Edits to a nanobody against a Thiomonas Spy/CpxP family chaperone

The target was a Spy/CpxP family protein refolding chaperone from unclassified Thiomonas, possibly a single domain of it.

Target sequence: MGMMGERGMAAGMMGRGDPTARMENRLGAMKAQLQITPQQEPAWDAFKAQAKKQADAMQSMRTTLFEAKGNAPERMEQRTQLMQARVAGMETMTAAMKTLYAELSPGQQAILNQQFGAMRGTRRGAPAGAQ

Starting nanobody, numbered sequentially rather than by an antibody scheme: QVQLQESGGGLVQAGGSLRLSCAASGSIFNIYLLGWYRQAPGKLRELVAAILDGDVLRYADSVKGRFTISRDNAKNTVYLQMNSLKAEDTAVYYCNAFEISRGKLYKYWGQGTQVTVSS

All structures and binding outcomes here were computed predictions, and none was measured.

The first design made the edit p.Leu105Phe in CDR3. Leu105 lay against target Ser60, Met61 and Leu82, with a backbone hydrogen bond to Thr64. Once the binder took on this edit, its predicted engagement with the target was enhanced, and the design became the reference. Phe105 kept those contacts and added side-chain contact with target Ala57 and Thr64, although binder Tyr32 lost touch with Met61. The broad ring probably covered this partly hydrophobic patch more fully.

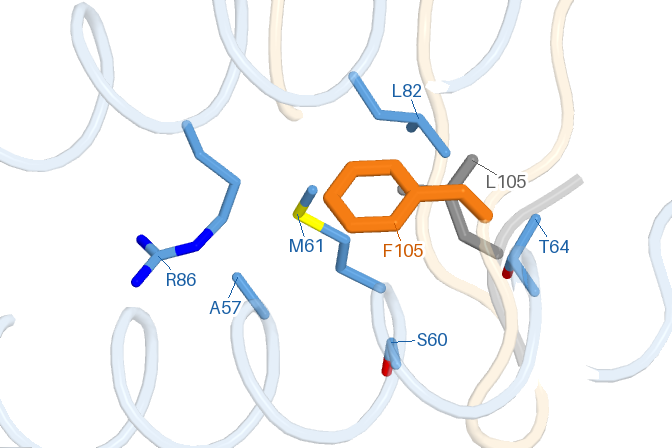
The edit p.Leu105Phe beside target Ala57, Ser60, Met61, Thr64 and Leu82, with the old side chain gray, the new one orange and target residues blue. Only one of the repeated predictions is pictured each time, with dashes for its possible hydrogen bonds; the description keeps to bonds found in a majority of the models.

The next design combined p.Leu33Phe + p.Phe105Ile. Leu33, in CDR1, rested on target Ala85, while Phe105 covered the patch around target Met61. This pair made for a far poorer predicted binder than the reference and was dropped. No reliable bound structure emerged. A ring at 33 may have crowded the target helix, or isoleucine may have underfilled the site at 105, but the effects could not be separated.

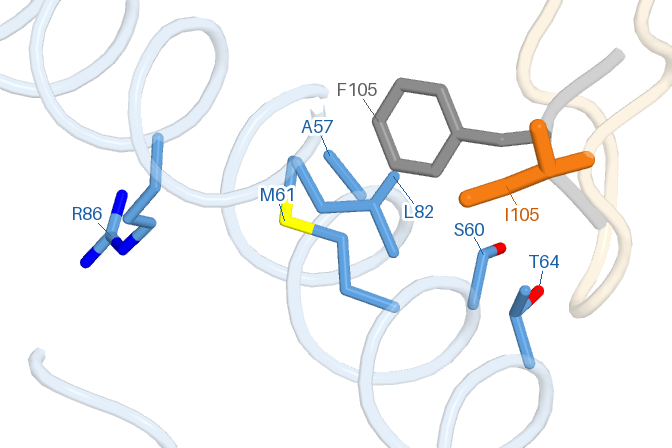
The edit p.Phe105Ile with target Ala57, Ser60, Met61, Thr64 and Leu82.

Next came p.Leu52Thr + p.Ile100Met. In the reference, Leu52 of CDR2 touched target Ala88 and Thr92, and Ile100 of CDR3 touched Ala57. With both edits included, the binder was expected to outbind the reference, and it took over that role. Thr52 stayed against target Ala88 and hydrogen-bonded to Thr92, while the longer Met100 spread over target Asp56, Ala57 and Ser60. Either the new polar bond or the wider coverage could have supplied the gain.

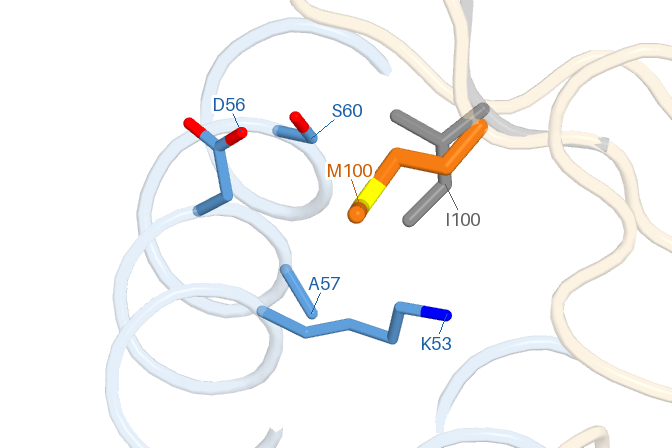
The edit p.Ile100Met with target Lys53, Asp56, Ala57 and Ser60.

The edits p.Phe98Leu + p.Phe105Met replaced rings in CDR3. Phe98 contacted target Gln81, Leu82 and Ala85, and Phe105 bridged from target Ala57, Ser60 and Met61 across to Leu82. The predicted outcome was a loss of affinity, so the reference stood. Leu98 reached only target Leu82, and Met105 lost that residue while keeping the backbone bond to Thr64. Thinner hydrophobic packing around target Leu82 was a plausible cause.

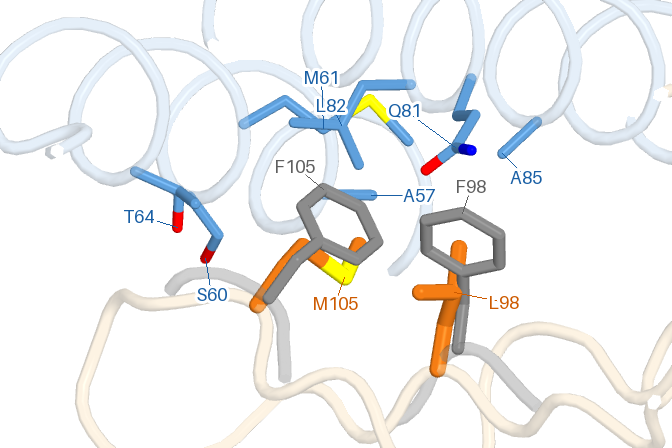
The edits p.Phe98Leu + p.Phe105Met with target Met61, Thr64, Gln81, Leu82 and Ala85.

Another design made p.Phe98Leu alone, again removing the ring that met target Gln81, Leu82 and Ala85. With this edit, modelled binding held roughly steady, and the reference was unchanged. Leu98 kept only target Leu82, which apparently sufficed. This implicated Met105 in the preceding loss, either by itself or together with Leu98.

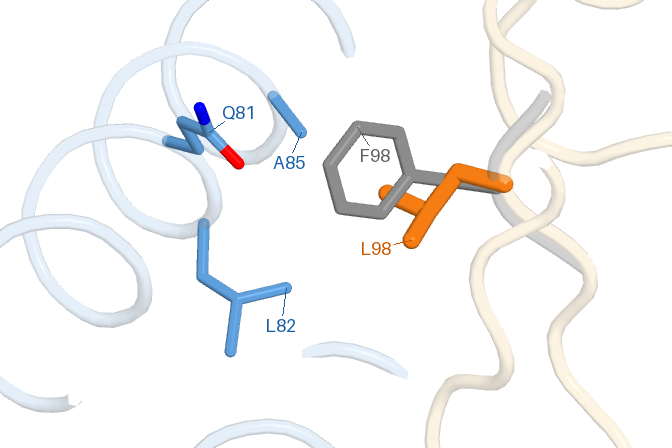
The edit p.Phe98Leu with target Gln81, Leu82 and Ala85.

The edit p.Leu57Thr changed a CDR2 residue that had no consistent contact with the target. The mutant was predicted to bind about as avidly as the reference and was not adopted. Thr57 also stayed off the interface, which probably explained the indifference.

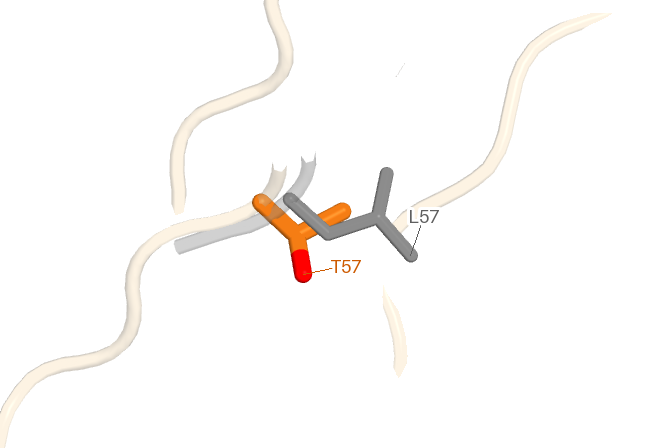
The edit p.Leu57Thr, with no target residue near enough to be drawn.

The edit p.Gly54Ala added a methyl group in CDR2, where the glycine only grazed target Thr92. When the binder took it on, predicted engagement was enhanced, giving a new reference. Ala54 merely brushed target Gln50 and Thr92, while binder Leu33 gained contact with Ala88. Such light contacts explained little, though alanine may have steadied the loop by restricting its backbone.

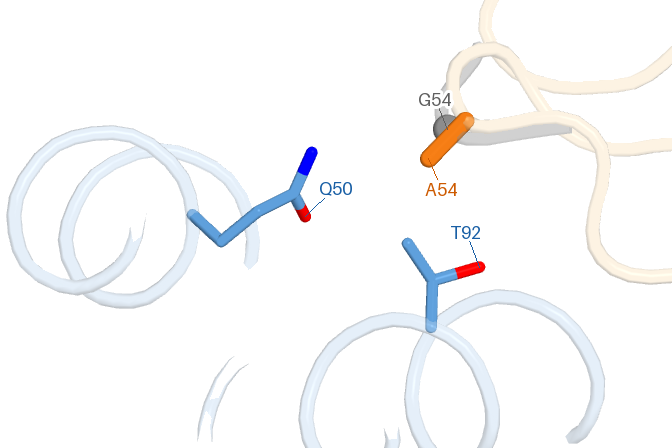
The edit p.Gly54Ala with target Gln50 and Thr92.

The following design carried p.Leu33Met + p.Asp53Tyr + p.Gly103Asn. Leu33 sat on target Ala85 and Ala88, Asp53 in CDR2 formed a salt bridge with target Lys53, and Gly103 in CDR3 skimmed target Ser60 and Thr63. This set was likely a poorer binder than the reference, according to the prediction, and was discarded. Met33 lost target Ala88, and Asn103 remained peripheral. Tyr53 still touched target Lys53 and hydrogen-bonded to Gln50 and Gln54, but could not form the salt bridge. The lost charge pair or the reduced packing may have outweighed the new bonds.

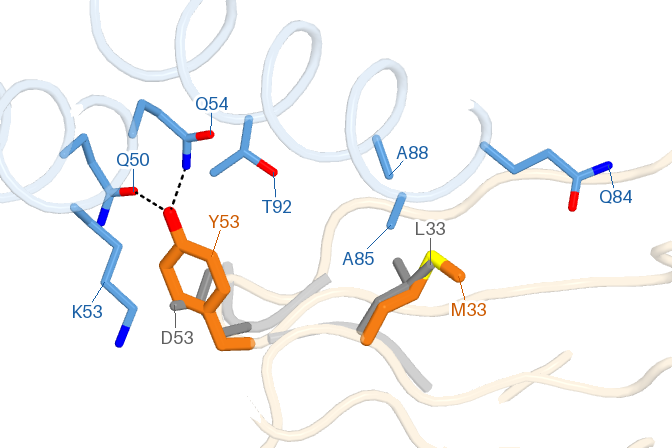
The edits p.Leu33Met + p.Asp53Tyr with target Gln50, Lys53, Gln54, Ala85 and Ala88.

The edit p.Thr52Glu replaced the threonine that touched target Ala88 and hydrogen-bonded to Thr92. With glutamate included, the binder was expected to underperform the reference by a wide margin, and the edit was dropped. The complex could not be modelled with confidence. A long, charged side chain was probably hard to bury against these small, uncharged residues.

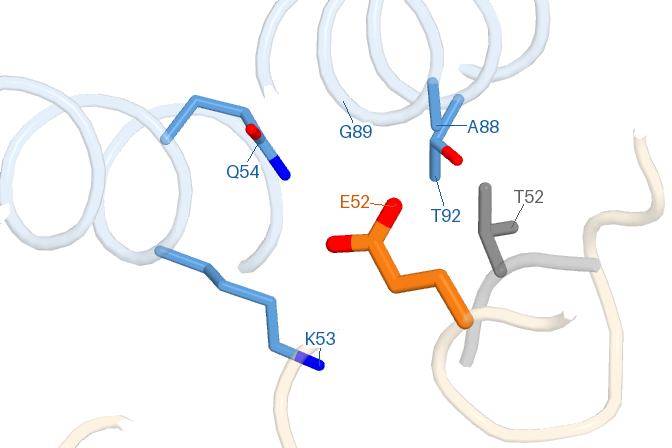
The edit p.Thr52Glu with target Lys53, Gln54, Ala88, Gly89 and Thr92.

The edit p.Tyr32Gln altered CDR1. In the reference, Tyr32 hydrogen-bonded to target Gln54 and Arg86 and lay against Gln54, Ala57 and Ala85. The predicted outcome was a large loss of affinity, and tyrosine was retained. No dependable binding arrangement was found. Glutamine can form hydrogen bonds, but it presumably lacked the reach and flat surface needed to span these residues.

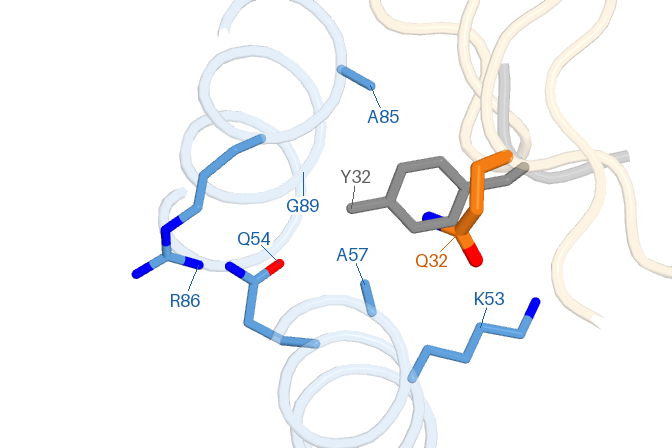
The edit p.Tyr32Gln with target Gln54, Ala57, Ala85 and Arg86.

The edit p.Thr52Ile exchanged the hydroxyl bonded to target Thr92 for an ethyl group, next to target Ala88. With it, modelled binding weakened sharply, and the reference stood. Again there was no trustworthy complex to inspect. Loss of the hydrogen bond was probably not the whole reason, since leucine had been accommodated here earlier. Isoleucine's extra bulk close to the backbone may have fitted badly.

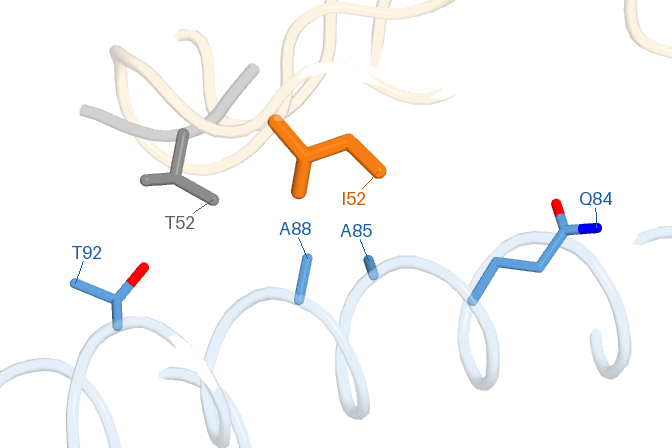
The edit p.Thr52Ile with target Gln84, Ala85, Ala88 and Thr92.

The edit p.Thr52Tyr put a ring in place of the same threonine, between target Ala88 and Thr92. The mutant was predicted to bind far less avidly than the reference and was set aside. Tyr52 lay on target Gln84, Ala85 and Ala88, without the bond to Thr92. Binder Tyr32 lost its packing against target Gln54, and binder Leu33 lost Ala88, while new contacts appeared at target Glu77, Gln78 and Gln81. The ring seemed to have pushed the nanobody into a less favorable position.

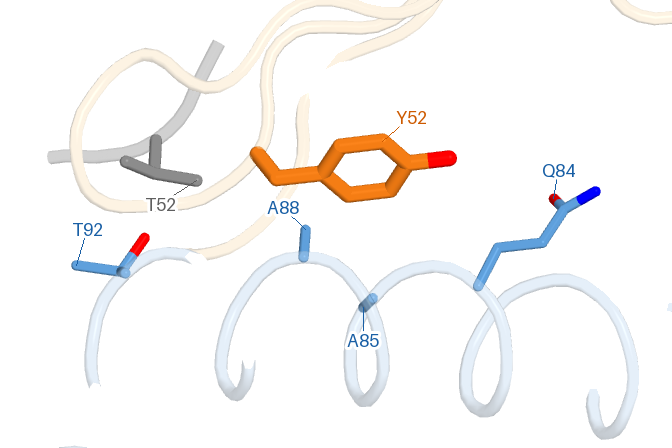
The edit p.Thr52Tyr with target Gln84, Ala85, Ala88 and Thr92.

A further design joined p.Ile28Leu + p.Phe98Leu + p.Lys107Ser. Ile28 in CDR1 had no lasting target contact, Phe98 met target Gln81, Leu82 and Ala85, and Lys107 in CDR3 hydrogen-bonded to Gln81. When the binder took on all three, predicted engagement was enhanced, and this became the reference. Leu28 stayed off the interface, Leu98 touched target Leu82, and Ser107 kept the bond to Gln81. That glutamine gained a hydrogen bond from binder Asn96 and lost packing from framework residues Tyr37 and Trp109. Smaller side chains may have let it settle among polar partners, but no single edit could be credited, and p.Phe98Leu alone had been neutral earlier.

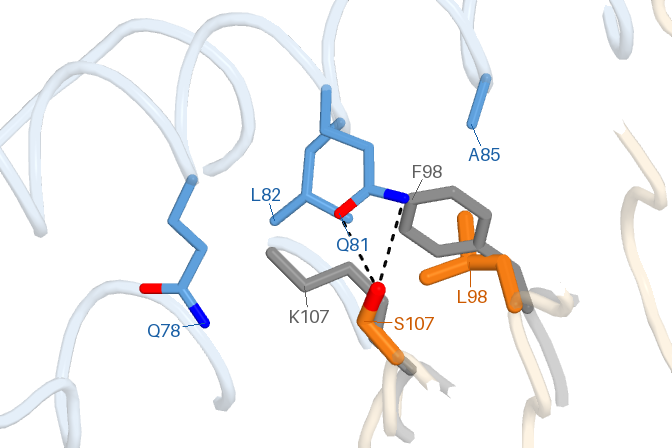
The edits p.Phe98Leu + p.Lys107Ser with target Gln78, Gln81, Leu82 and Ala85.

The edit p.Ser107Leu replaced the serine that hydrogen-bonded to target Gln81. Leucine here gave a poorer predicted binder than the reference and was not kept. Leu107 pressed against that glutamine, and binder Tyr37 and Trp109 touched it again, but its bonds to binder residues 96 and 107 disappeared. Both lysine and serine had offered a hydrogen bond, which suggested that target Gln81 preferred a polar partner here.

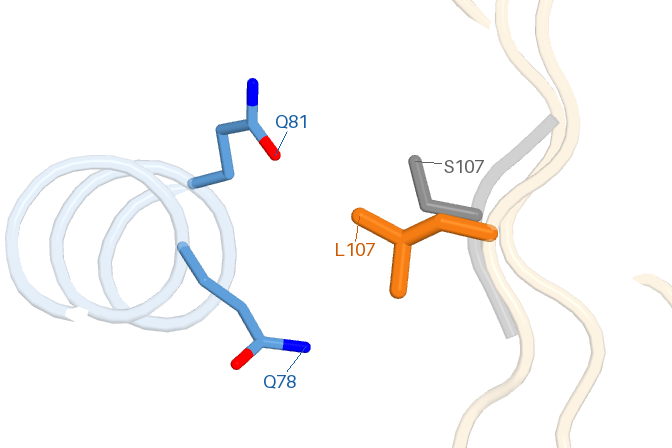
The edit p.Ser107Leu with target Gln78 and Gln81.

Another design combined p.Asp53Asn + p.Arg58Phe + p.Gly103Thr. Asp53 was salt-bridged to target Lys53. Arg58, also in CDR2, was salt-bridged to target Glu91 and lay along Val87 and Ala88, while Gly103 only skimmed target Ser60 and Thr63. With these edits included, the binder was expected to fall far short of the reference, which was retained. The prediction gave no convincing complex. Removing the charged partners of target Lys53 and Glu91 was a likely cause, although a contribution from Thr103 could not be excluded.

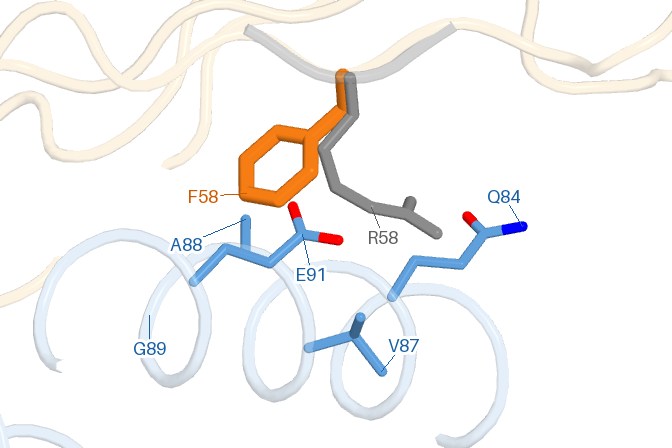
The edit p.Arg58Phe with target Gln84, Val87, Ala88 and Glu91, the variant being laid onto the earlier design's pose.

The edits p.Tyr32Ser + p.Leu33Thr + p.Val56Met spanned CDR1 and CDR2. Tyr32 contacted target Gln54, Ala57 and Ala85, Leu33 covered target Ala85 and Ala88, and Val56 touched target Glu91 and Thr92. The predicted outcome was a large loss of affinity, and the edits were dropped. Ser32 made no stable contact, Thr33 hardly reached target Ala85, and Met56 lay on target Ala88 and Glu91. Binder Thr52 also lost its bond to target Thr92. Shrinking CDR1 probably removed central packing, consistent with p.Tyr32Gln, though the edits were not separated.

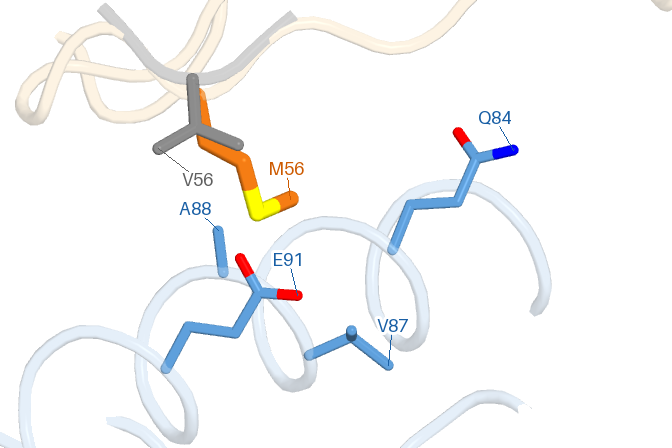
The edit p.Val56Met with target Gln84, Val87, Ala88 and Glu91, the old binder being laid onto the new pose.

The best design overall carried p.Ile28Leu + p.Leu52Thr + p.Gly54Ala + p.Phe98Leu + p.Ile100Met + p.Phe105Leu's reverse, that is p.Leu105Phe, together with p.Lys107Ser. It was predicted to bind far better than the starting nanobody, and its interface was modelled with confidence.

Final sequence: QVQLQESGGGLVQAGGSLRLSCAASGSLFNIYLLGWYRQAPGKLRELVAAITDADVLRYADSVKGRFTISRDNAKNTVYLQMNSLKAEDTAVYYCNALEMSRGKFYSYWGQGTQVTVSS

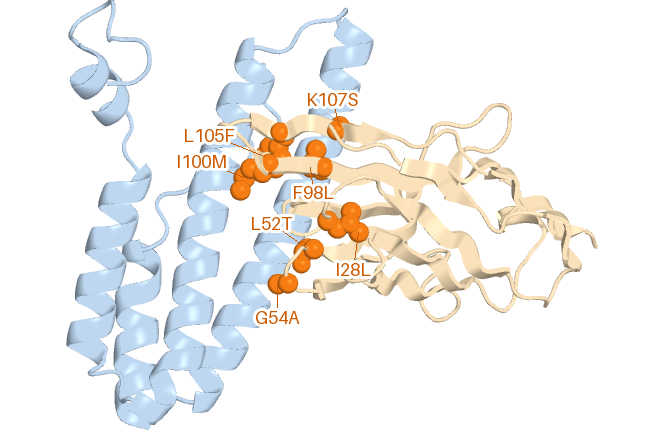
The whole final complex, with the target pale blue, the binder pale orange and the side chains that differ from the start as orange spheres.

The predictions favored close, mainly hydrophobic coverage of this target's helices, supported by specific polar partners. The best-supported binder residues were Tyr32, spanning target Gln54, Ala57 and Ala85, and Phe105, covering target Ala57, Met61 and Leu82. Binder position 52 suited a small threonine bonded to target Thr92, position 54 preferred alanine to glycine, and position 107 suited a hydrogen-bond partner for target Gln81. Leucine was enough at 98, and 57 tolerated change. With evidence only from combined edits, the predictions also favored binder Leu33 over target Ala85 and Ala88, binder Met100 along target Asp56 to Ser60, and the salt bridges from binder Asp53 to target Lys53 and binder Arg58 to target Glu91. Binder Lys104 also paired with target Glu67, while framework Tyr37 and Leu47 met target Gln84, but these were never varied. In the binder, the predictions disfavored glutamate, isoleucine or tyrosine at 52, loss of the ring at 32 or 105, leucine at 107, and combinations that removed the CDR2 charges.